Interviewer: The target is a DUF4180 domain-containing protein from Maritalea: MTASDQIYAVPADHPPMAKVGDFMDHIGNAGYEGKTILVLPKSAIDPTFFDLRSGLAGEVTQKLVNYHLKCAIIGDFEAEIKQSNALRDYIYECNRGDYIQFVAHEDEIKL

The starting binder is a nanobody, numbered sequentially along its chain: QVQLVESGGGLAQAGGSLRLSCAASGRTFSRYAMAWFRQPPGKEREFVAAGFRYSGGTYYADSVKGRFTISRDNAKNTVYLQMNSLKPEDTAVYYCAATRPFFGFQSELYQYWGQGTQVTVSS

Here is the predicted structure of the unmutated complex.
Amino acid sequence: MTASDQIYAVPADHPPMAKVGDFMDHIGNAGYEGKTILVLPKSAIDPTFFDLRSGLAGEVTQKLVNYHLKCAIIGDFEAEIKQSNALRDYIYECNRGDYIQFVAHEDEIKL
Amino acid sequence: QVQLVESGGGLAQAGGSLRLSCAASGRTFSRYAMAWFRQPPGKEREFVAAGFRYSGGTYYADSVKGRFTISRDNAKNTVYLQMNSLKPEDTAVYYCAATRPFFGFQSELYQYWGQGTQVTVSS
Repeated sequence: MTASDQIYAVPADHPPMAKVGDFMDHIGNAGYEGKTILVLPKSAIDPTFFDLRSGLAGEVTQKLVNYHLKCAIIGDFEAEIKQSNALRDYIYECNRGDYIQFVAHEDEIKL
Repeated sequence: QVQLVESGGGLAQAGGSLRLSCAASGRTFSRYAMAWFRQPPGKEREFVAAGFRYSGGTYYADSVKGRFTISRDNAKNTVYLQMNSLKPEDTAVYYCAATRPFFGFQSELYQYWGQGTQVTVSS
């Protein structure tokens, strides 16, 4: 558990989540615990998530919205952004919204 | 809620042009990613174009790249699809769609849809 009482944090050594169901286990548990922010380290997320053609990011985002849960994804995304204009735009849009934030460190979360 | 109304469809000759408009009602237009989809006769709805709210980035299906241009006018709460060099395979009902946060190009991920406008391209 992080210092904030609103945060449900997935550990950095969690196996990479590659399917909506993998994320739903944590979304469900966060809701049960009354948490409002899901924190995901990049290491726990399969690269398929960052390929927007896969649809995984969209499905997970929709579940977060439906469950009234916000999300912070923690990691360095510079390499991924350089390889994908769509991901760059997605991250840019997310960081200007109020549901998903991409930050380098947990202390930068502003949800 | 947001309501979307498409217009500008109709009959065009191959090689011609049409400009579709999608008027959004409600205060939330500026918060939404906007896209165009189409449903050709007897086929599933397919992605055409998307425009990002803040970055200004635009993305197109391979079949329309270089011929179609998506744009938006936030002051008028309107998104456009300029369709040039039309081909008979562009015949479809065209739908405007909106979602937030923006998260993909699959139709299943869009929350709000217009009623559609018919585009027919004859040879």

Where do they meet?

Designer: Along two mostly helical stretches of the target. The binder's CDR2 loop lies against target N85 to R96, notably the acidic D89 and E93, while CDR3 covers target L52 to V65 and reaches A86. All structures and outcomes here are computed, with no experimental check. Each mutant is compared with the parent, the best design so far.

Interviewer: Briefly: R53K with S55G, and predicted binding?

Designer: They impair it, with no reliable pose predicted. In the parent, both CDR2 residues hydrogen-bond through the backbone to target E93, and S55 also bonds to target D89. Glycine removes that hydroxyl and may loosen the loop, though lysine could share the blame.

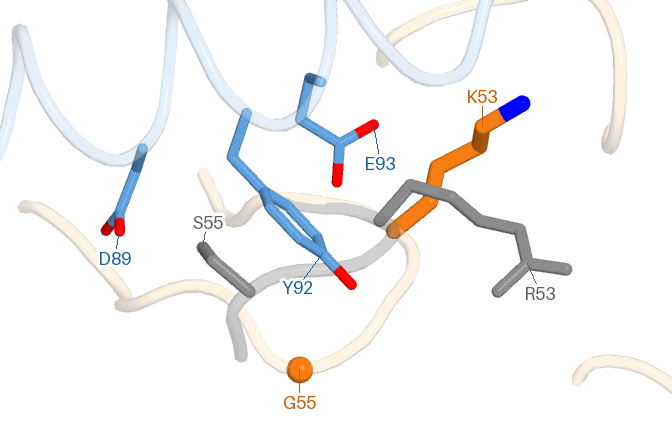
S55G and R53K near target D89, Y92 and E93, with old side chains gray, new ones orange and target residues blue. Each close-up shows one of several predicted models, with close polar atoms joined by dashes; some don't hold up in repeat predictions, and the text doesn't count them.

Interviewer: Sort Y54F, S55D and G57R together into a predicted bin: stronger binder, weaker binder, or no change.

Designer: Much weaker, and the placement is uncertain. Binder Y54 normally rests against target Y92, E93 and R96. Phenylalanine keeps the ring, but aspartate at 55 would face target D89 and E93, so repulsion is plausible.

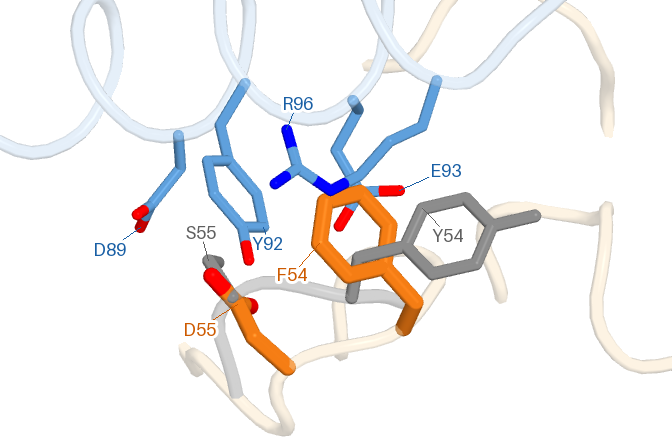
Y54F and S55D overlaid on the parent's pose, by target D89, Y92, E93 and R96.

Interviewer: Would R31M with F103T make a stronger or weaker candidate?

Designer: Weaker, the prediction suggests. Position 31 in CDR1 makes no lasting contact either way. In CDR3, F103 lies against target T61 and Q62, whereas threonine meets G58 and T61, probably burying less surface.

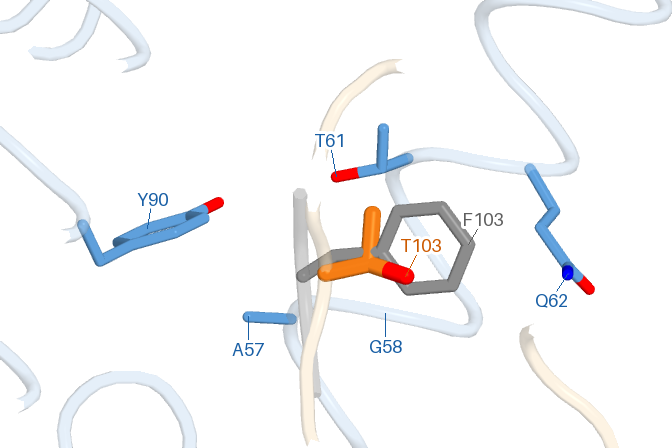
F103T beside target G58, T61 and Q62.

Interviewer: Do F105Y and E108G improve affinity?

Designer: Yes, predicted affinity improves, and this becomes the parent. Residue 105 keeps target L52 but trades A86 for target R53, whose polar end may suit tyrosine. Position 108 only grazes target Q62 before and after, though losing its charge could help. Binder F102 also gains target T61. Neither substitution can claim sole credit.

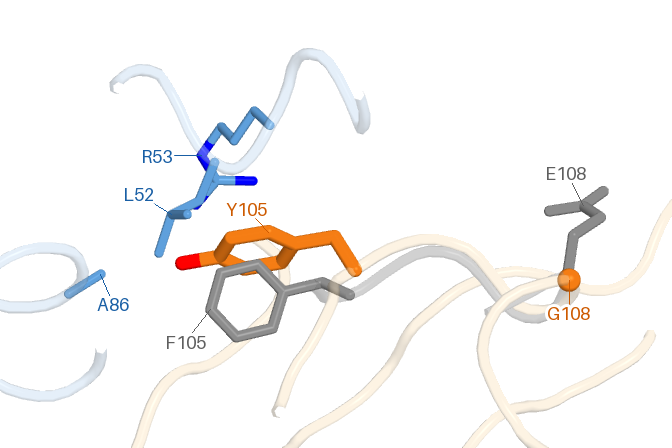
F105Y and E108G with target L52, R53 and A86.

Interviewer: Do Y54W, F102S and Q106L damage the interface?

Designer: Yes, predicted binding suffers badly. Tryptophan keeps the tyrosine's contacts and adds target G97. But serine gives up F102's packing against target T61, Y90, C94 and I100, and leucine loses Q106's hydrogen bond to the target R53 backbone. Those CDR3 losses are the likelier cause.

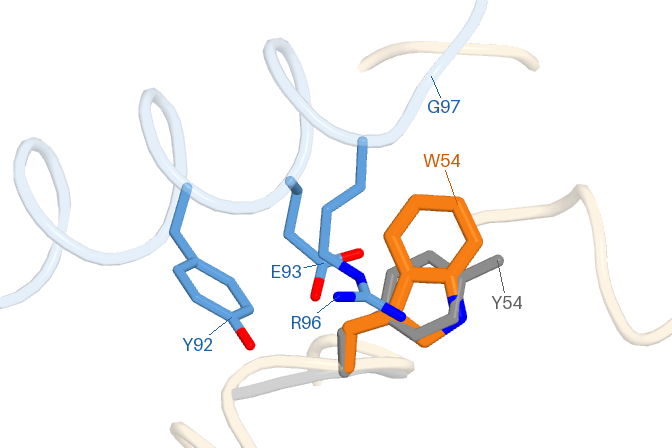
Y54W against target Y92, E93, R96 and G97.

Interviewer: What about Y54R, G57R and Y105F?

Designer: They severely impair predicted binding, leaving no dependable pose. Arginines might seem suited to target D89 and E93, but one replaces a well-packed ring and the other may crowd a glycine site next to D89. Position 105 also loses its hydroxyl.

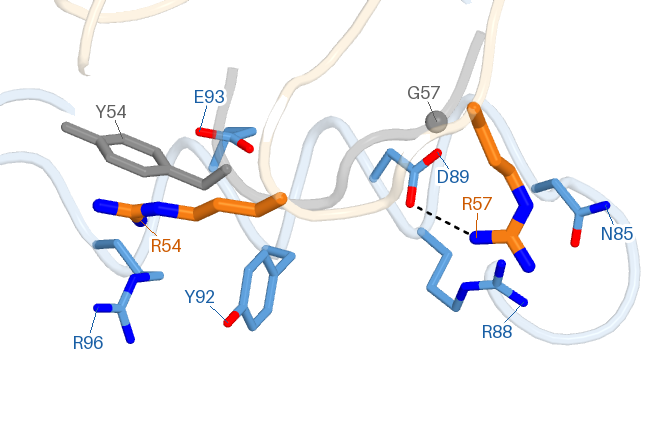
Y54R and G57R near target D89, Y92, E93 and R96.

Interviewer: Which bin takes G57R, Y105F and Q106Y?

Designer: Much weaker in the prediction, with no settled pose. Keeping binder Y54 does not rescue G57R and Y105F here, though tyrosine at 106 adds another suspect by replacing the glutamine that bonds to the target R53 backbone.

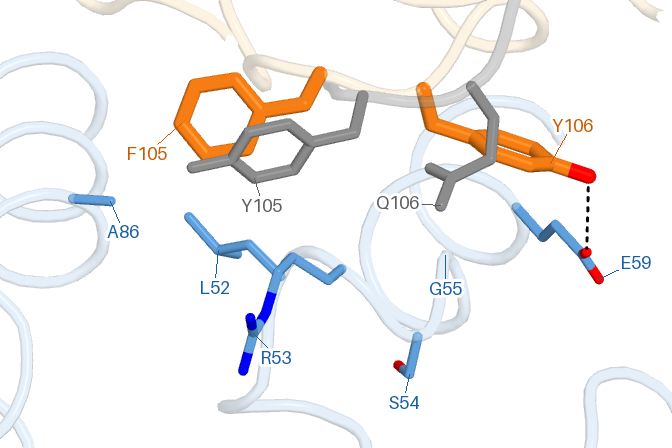
Q106Y and Y105F near target L52, R53 and S54.

Interviewer: Is a mutant with F52W, S55Q and L109Q a stronger or weaker candidate?

Designer: Far weaker, it seems, and the model cannot place it reliably. Binder F52 fits against target D89, Y90 and E93, with S55 close by, so enlarging both may overfill the space. Glutamine also makes 109 polar where leucine covers target G58 and E59.

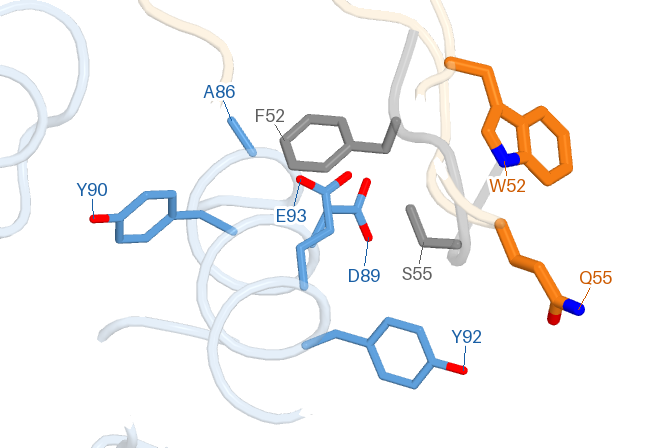
F52W and S55Q by target D89, Y90, Y92 and E93.

Interviewer: Does affinity improve with Y54D and Y105N?

Designer: No, predicted affinity drops sharply and the pose is unresolved. Both loops lose an aromatic ring, one from target Y92, E93 and R96, the other from target L52 and R53. Short polar side chains probably cannot cover those surfaces.

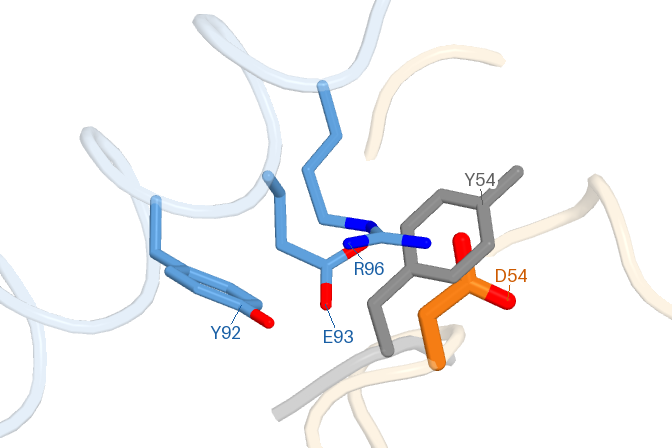
Y54D overlaid on the parent's pose, by target Y92, E93 and R96.

Interviewer: Do S55W, Y105E and Q106Y harm the interface?

Designer: Yes, predicted binding suffers greatly, with no trustworthy pose. Tryptophan puts bulk where serine bonds to target D89, glutamate puts charge beside hydrophobic target L52, and Q106's backbone-binding amide is gone. Any of these could be responsible.

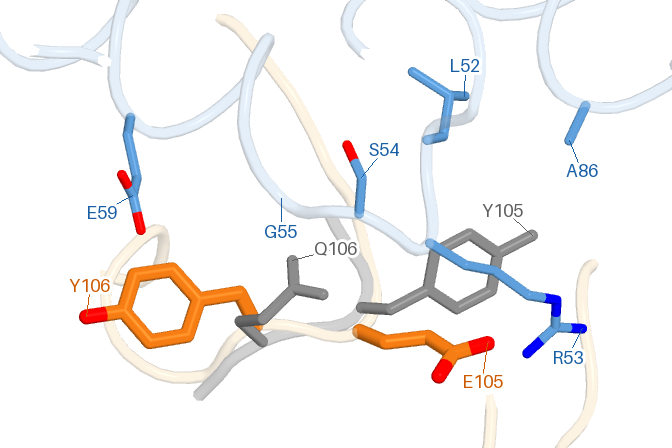
Q106Y and Y105E overlaid on the parent's pose, near target L52 and R53.

Interviewer: Briefly: F102V with Q106S?

Designer: They impair predicted binding. Valine keeps target T61, Y90 and C94 but no longer reaches I100. Serine, apparently too short, loses the bond to the target R53 backbone. Binder K65 also ends up near that arginine, pairing like charges.

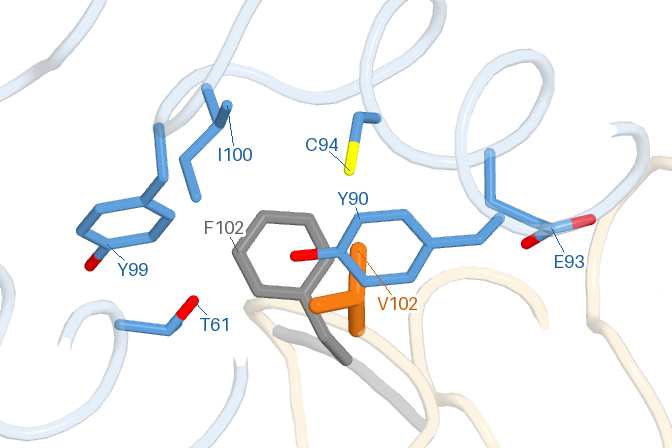
F102V among target T61, Y90, C94 and I100.

Interviewer: Where would you sort R53S, Y59N and F102L?

Designer: As a much weaker predicted binder, without a convincing pose. Binder R53 only brushes target E93 in this parent, and leucine keeps 102 hydrophobic. I suspect Y59N most, since that CDR2 tyrosine hydrogen-bonds to target D89 and the backbone of N85 and A86, a long reach for asparagine.

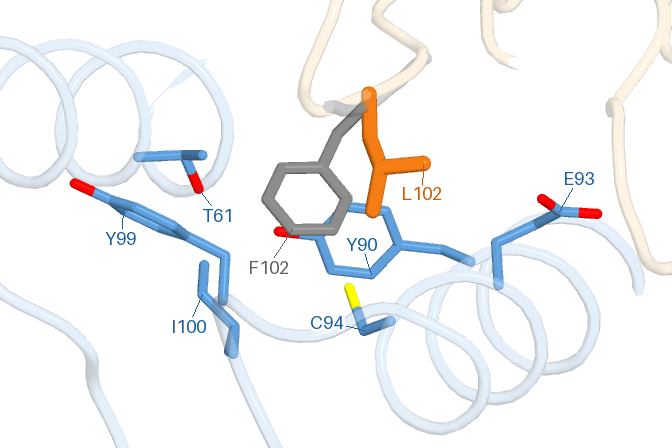
F102L among target T61, Y90, C94 and I100.

Interviewer: Would F52R, S55Y and Y59I give a stronger or weaker candidate?

Designer: Far weaker, by prediction, and its position is unclear. All three parent residues touch target D89. The mutant replaces F52's ring with a charge, enlarges the serine and removes Y59's hydrogen-bonding group, so much of CDR2's fit is probably lost.

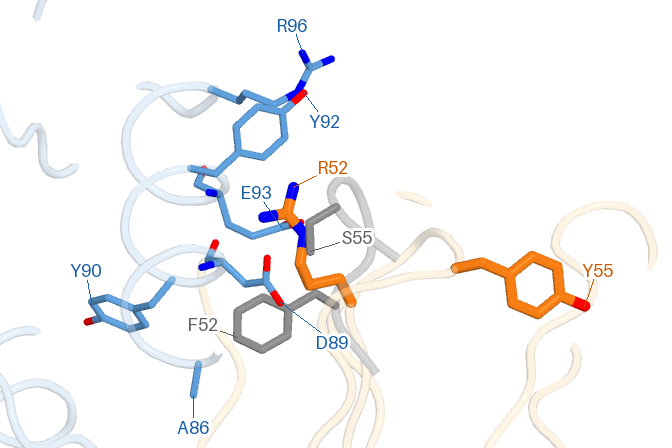
S55Y and F52R overlaid on the parent's pose, by target D89, Y90, Y92 and E93.

Interviewer: Can F103Y and L109N improve affinity?

Designer: No, predicted affinity falls steeply, and no firm pose emerges. In this parent F103 touches target L52, while L109 covers target G58 and E59 and bonds through its backbone to Q62. Making both more polar may weaken that packing.

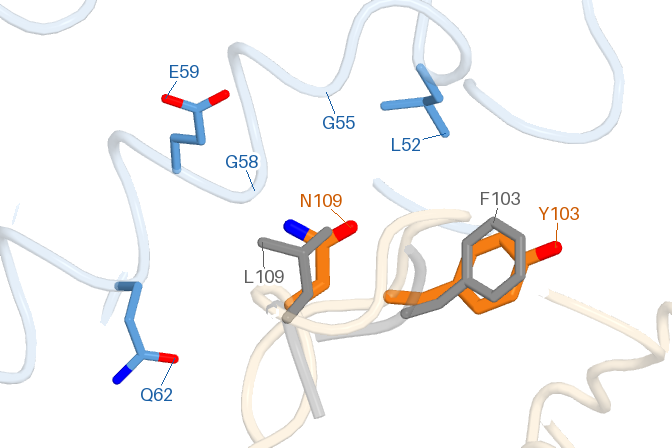
L109N and F103Y near target L52, G58, E59 and Q62.

Interviewer: Do F102P and F103M damage the interface?

Designer: Yes, binding likely suffers in the model. Proline holds target T61, Y90 and C94 but loses I100, and methionine leaves target L52 and merely skims Y90. Binder P101 also loses target T61, and Y59 its bond to the target A86 backbone.

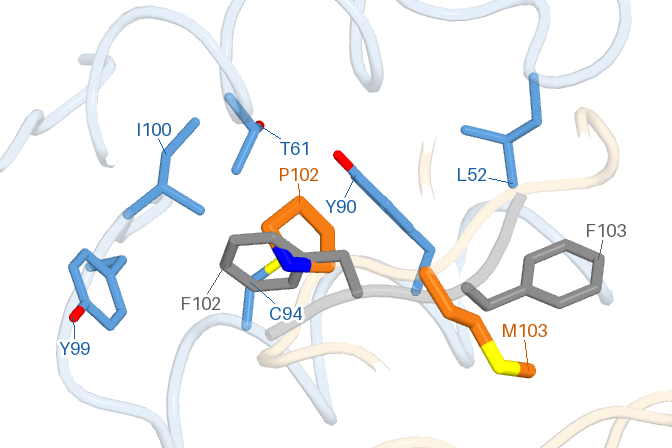
F102P and F103M with target L52, T61, Y90, C94 and I100.

Interviewer: And P101L together with F102P and F103M?

Designer: That improves predicted binding, and all three pass into the new parent. Only P101L separates this from the previous mutant, so leucine makes the difference in this context. It keeps target V65 and trades T61 for Y99, while P102 now reaches target Y99 and I100 too. Replacing one of two adjacent prolines may let the loop settle. M103 still makes little contact. Binder D62 gains a salt bridge to target R53, though Q106 loses its bond there.

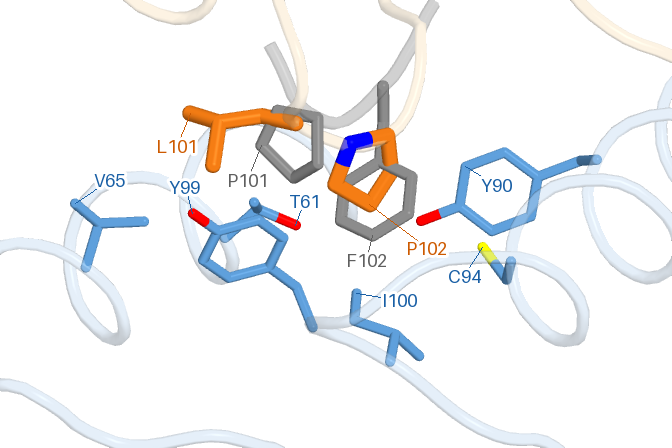
F102P and P101L with target T61, V65, Y90, C94, Y99 and I100.

Interviewer: Which bin for F52T, Y105K and L109N?

Designer: Much weaker, as modelled, with no reliable placement. Threonine shrinks the group against target Y90, lysine brings positive charge toward target R53, and asparagine replaces the leucine on target G58, T61 and Q62. Their separate effects are unknown.

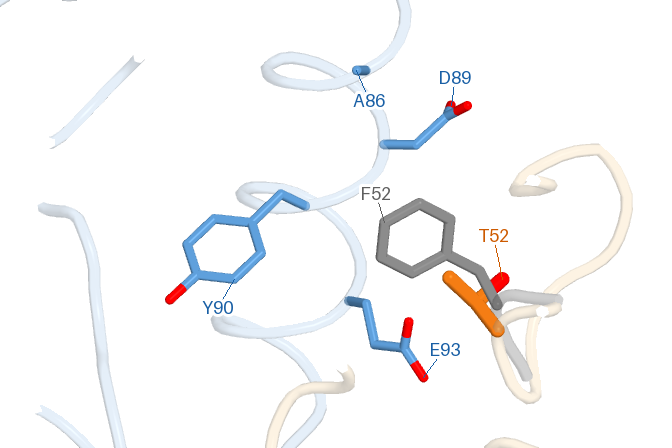
F52T overlaid on the parent's pose, by target D89, Y90 and E93.

Interviewer: Is the G57N and S107A mutant a stronger or weaker candidate?

Designer: Stronger, the prediction suggests, so it becomes the parent. Glycine hardly meets target D89, whereas asparagine packs against it and hydrogen-bonds to it. Position 107 has no steady contact either way, making G57N the likelier contributor, perhaps because a compact amide fits where arginine may not. Binder F52 gains target A86 and Y59 regains N85. Binder L101 shifts from target V65 to G58, and the D62 salt bridge goes.

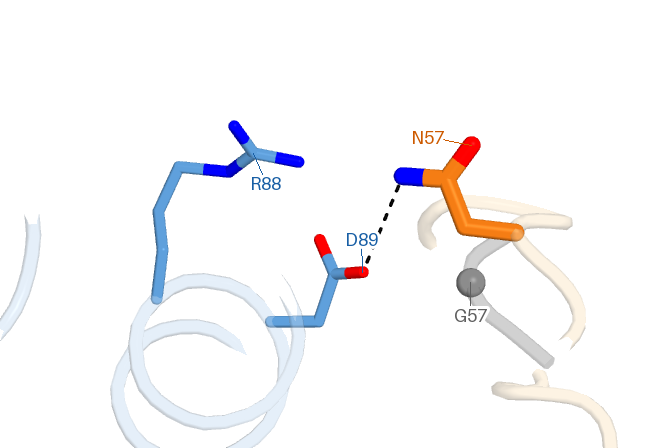
G57N beside target R88 and D89.

Interviewer: Do A33S, S55T and Q111D improve affinity?

Designer: No, predicted affinity is about steady, so the parent stays. Threonine preserves the hydrogen bond to target D89 and adds packing on D89 and Y92. Binder S33 just grazes target E93, and 111 makes no lasting contact. Small CDR3 gains and losses may cancel.

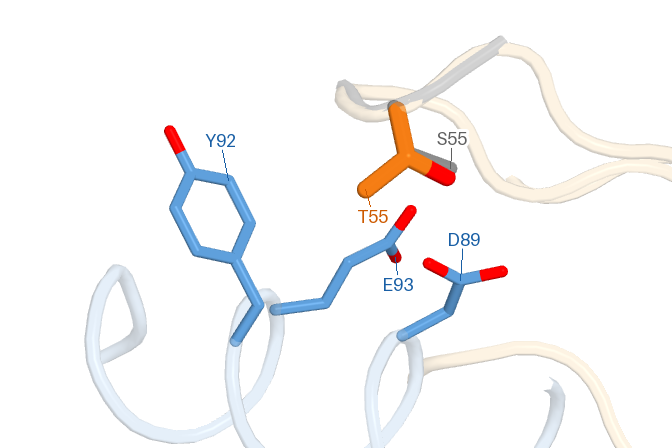
S55T beside target D89, Y92 and E93.

Interviewer: Which design comes out best overall?

Designer: The one carrying G57N, P101L, F102P, F103M, F105Y, S107A and E108G. It is predicted to bind far better than the start, with a confidently modelled interface: QVQLVESGGGLAQAGGSLRLSCAASGRTFSRYAMAWFRQPPGKEREFVAAGFRYSGNTYYADSVKGRFTISRDNAKNTVYLQMNSLKPEDTAVYYCAATRLPMGYQAGLYQYWGQGTQVTVSS

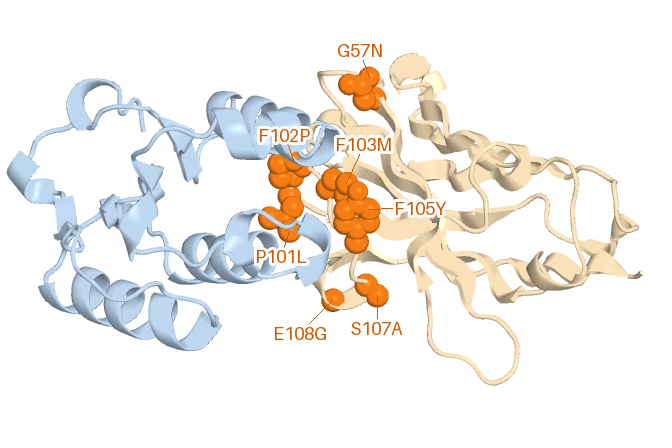
The final complex, with the target pale blue, the binder pale orange and changed side chains as orange spheres.

Interviewer: What does this target want from a binder?

Designer: The predictions favor hydrogen-bond donors around target D89: serine or threonine at binder 55, asparagine at 57 and tyrosine at 59. They favor aromatic rings at 52 and 54 along that same helix, with binder R53 forming a salt bridge to target E93.

In CDR3, they favor L101 together with P102, covering target G58, T61, Y90 and C94. Binder Y105 lies on target L52 and R53, Q106 bonds to that arginine's backbone in the final design, and L109 covers target G58 and E59.

They disfavor bulk or negative charge at 55, arginine at 57, the proline pair at 101 and 102, and small polar or charged replacements at 52, 54, 105 and 109. Those warnings come from combined substitutions, so each is tentative on its own.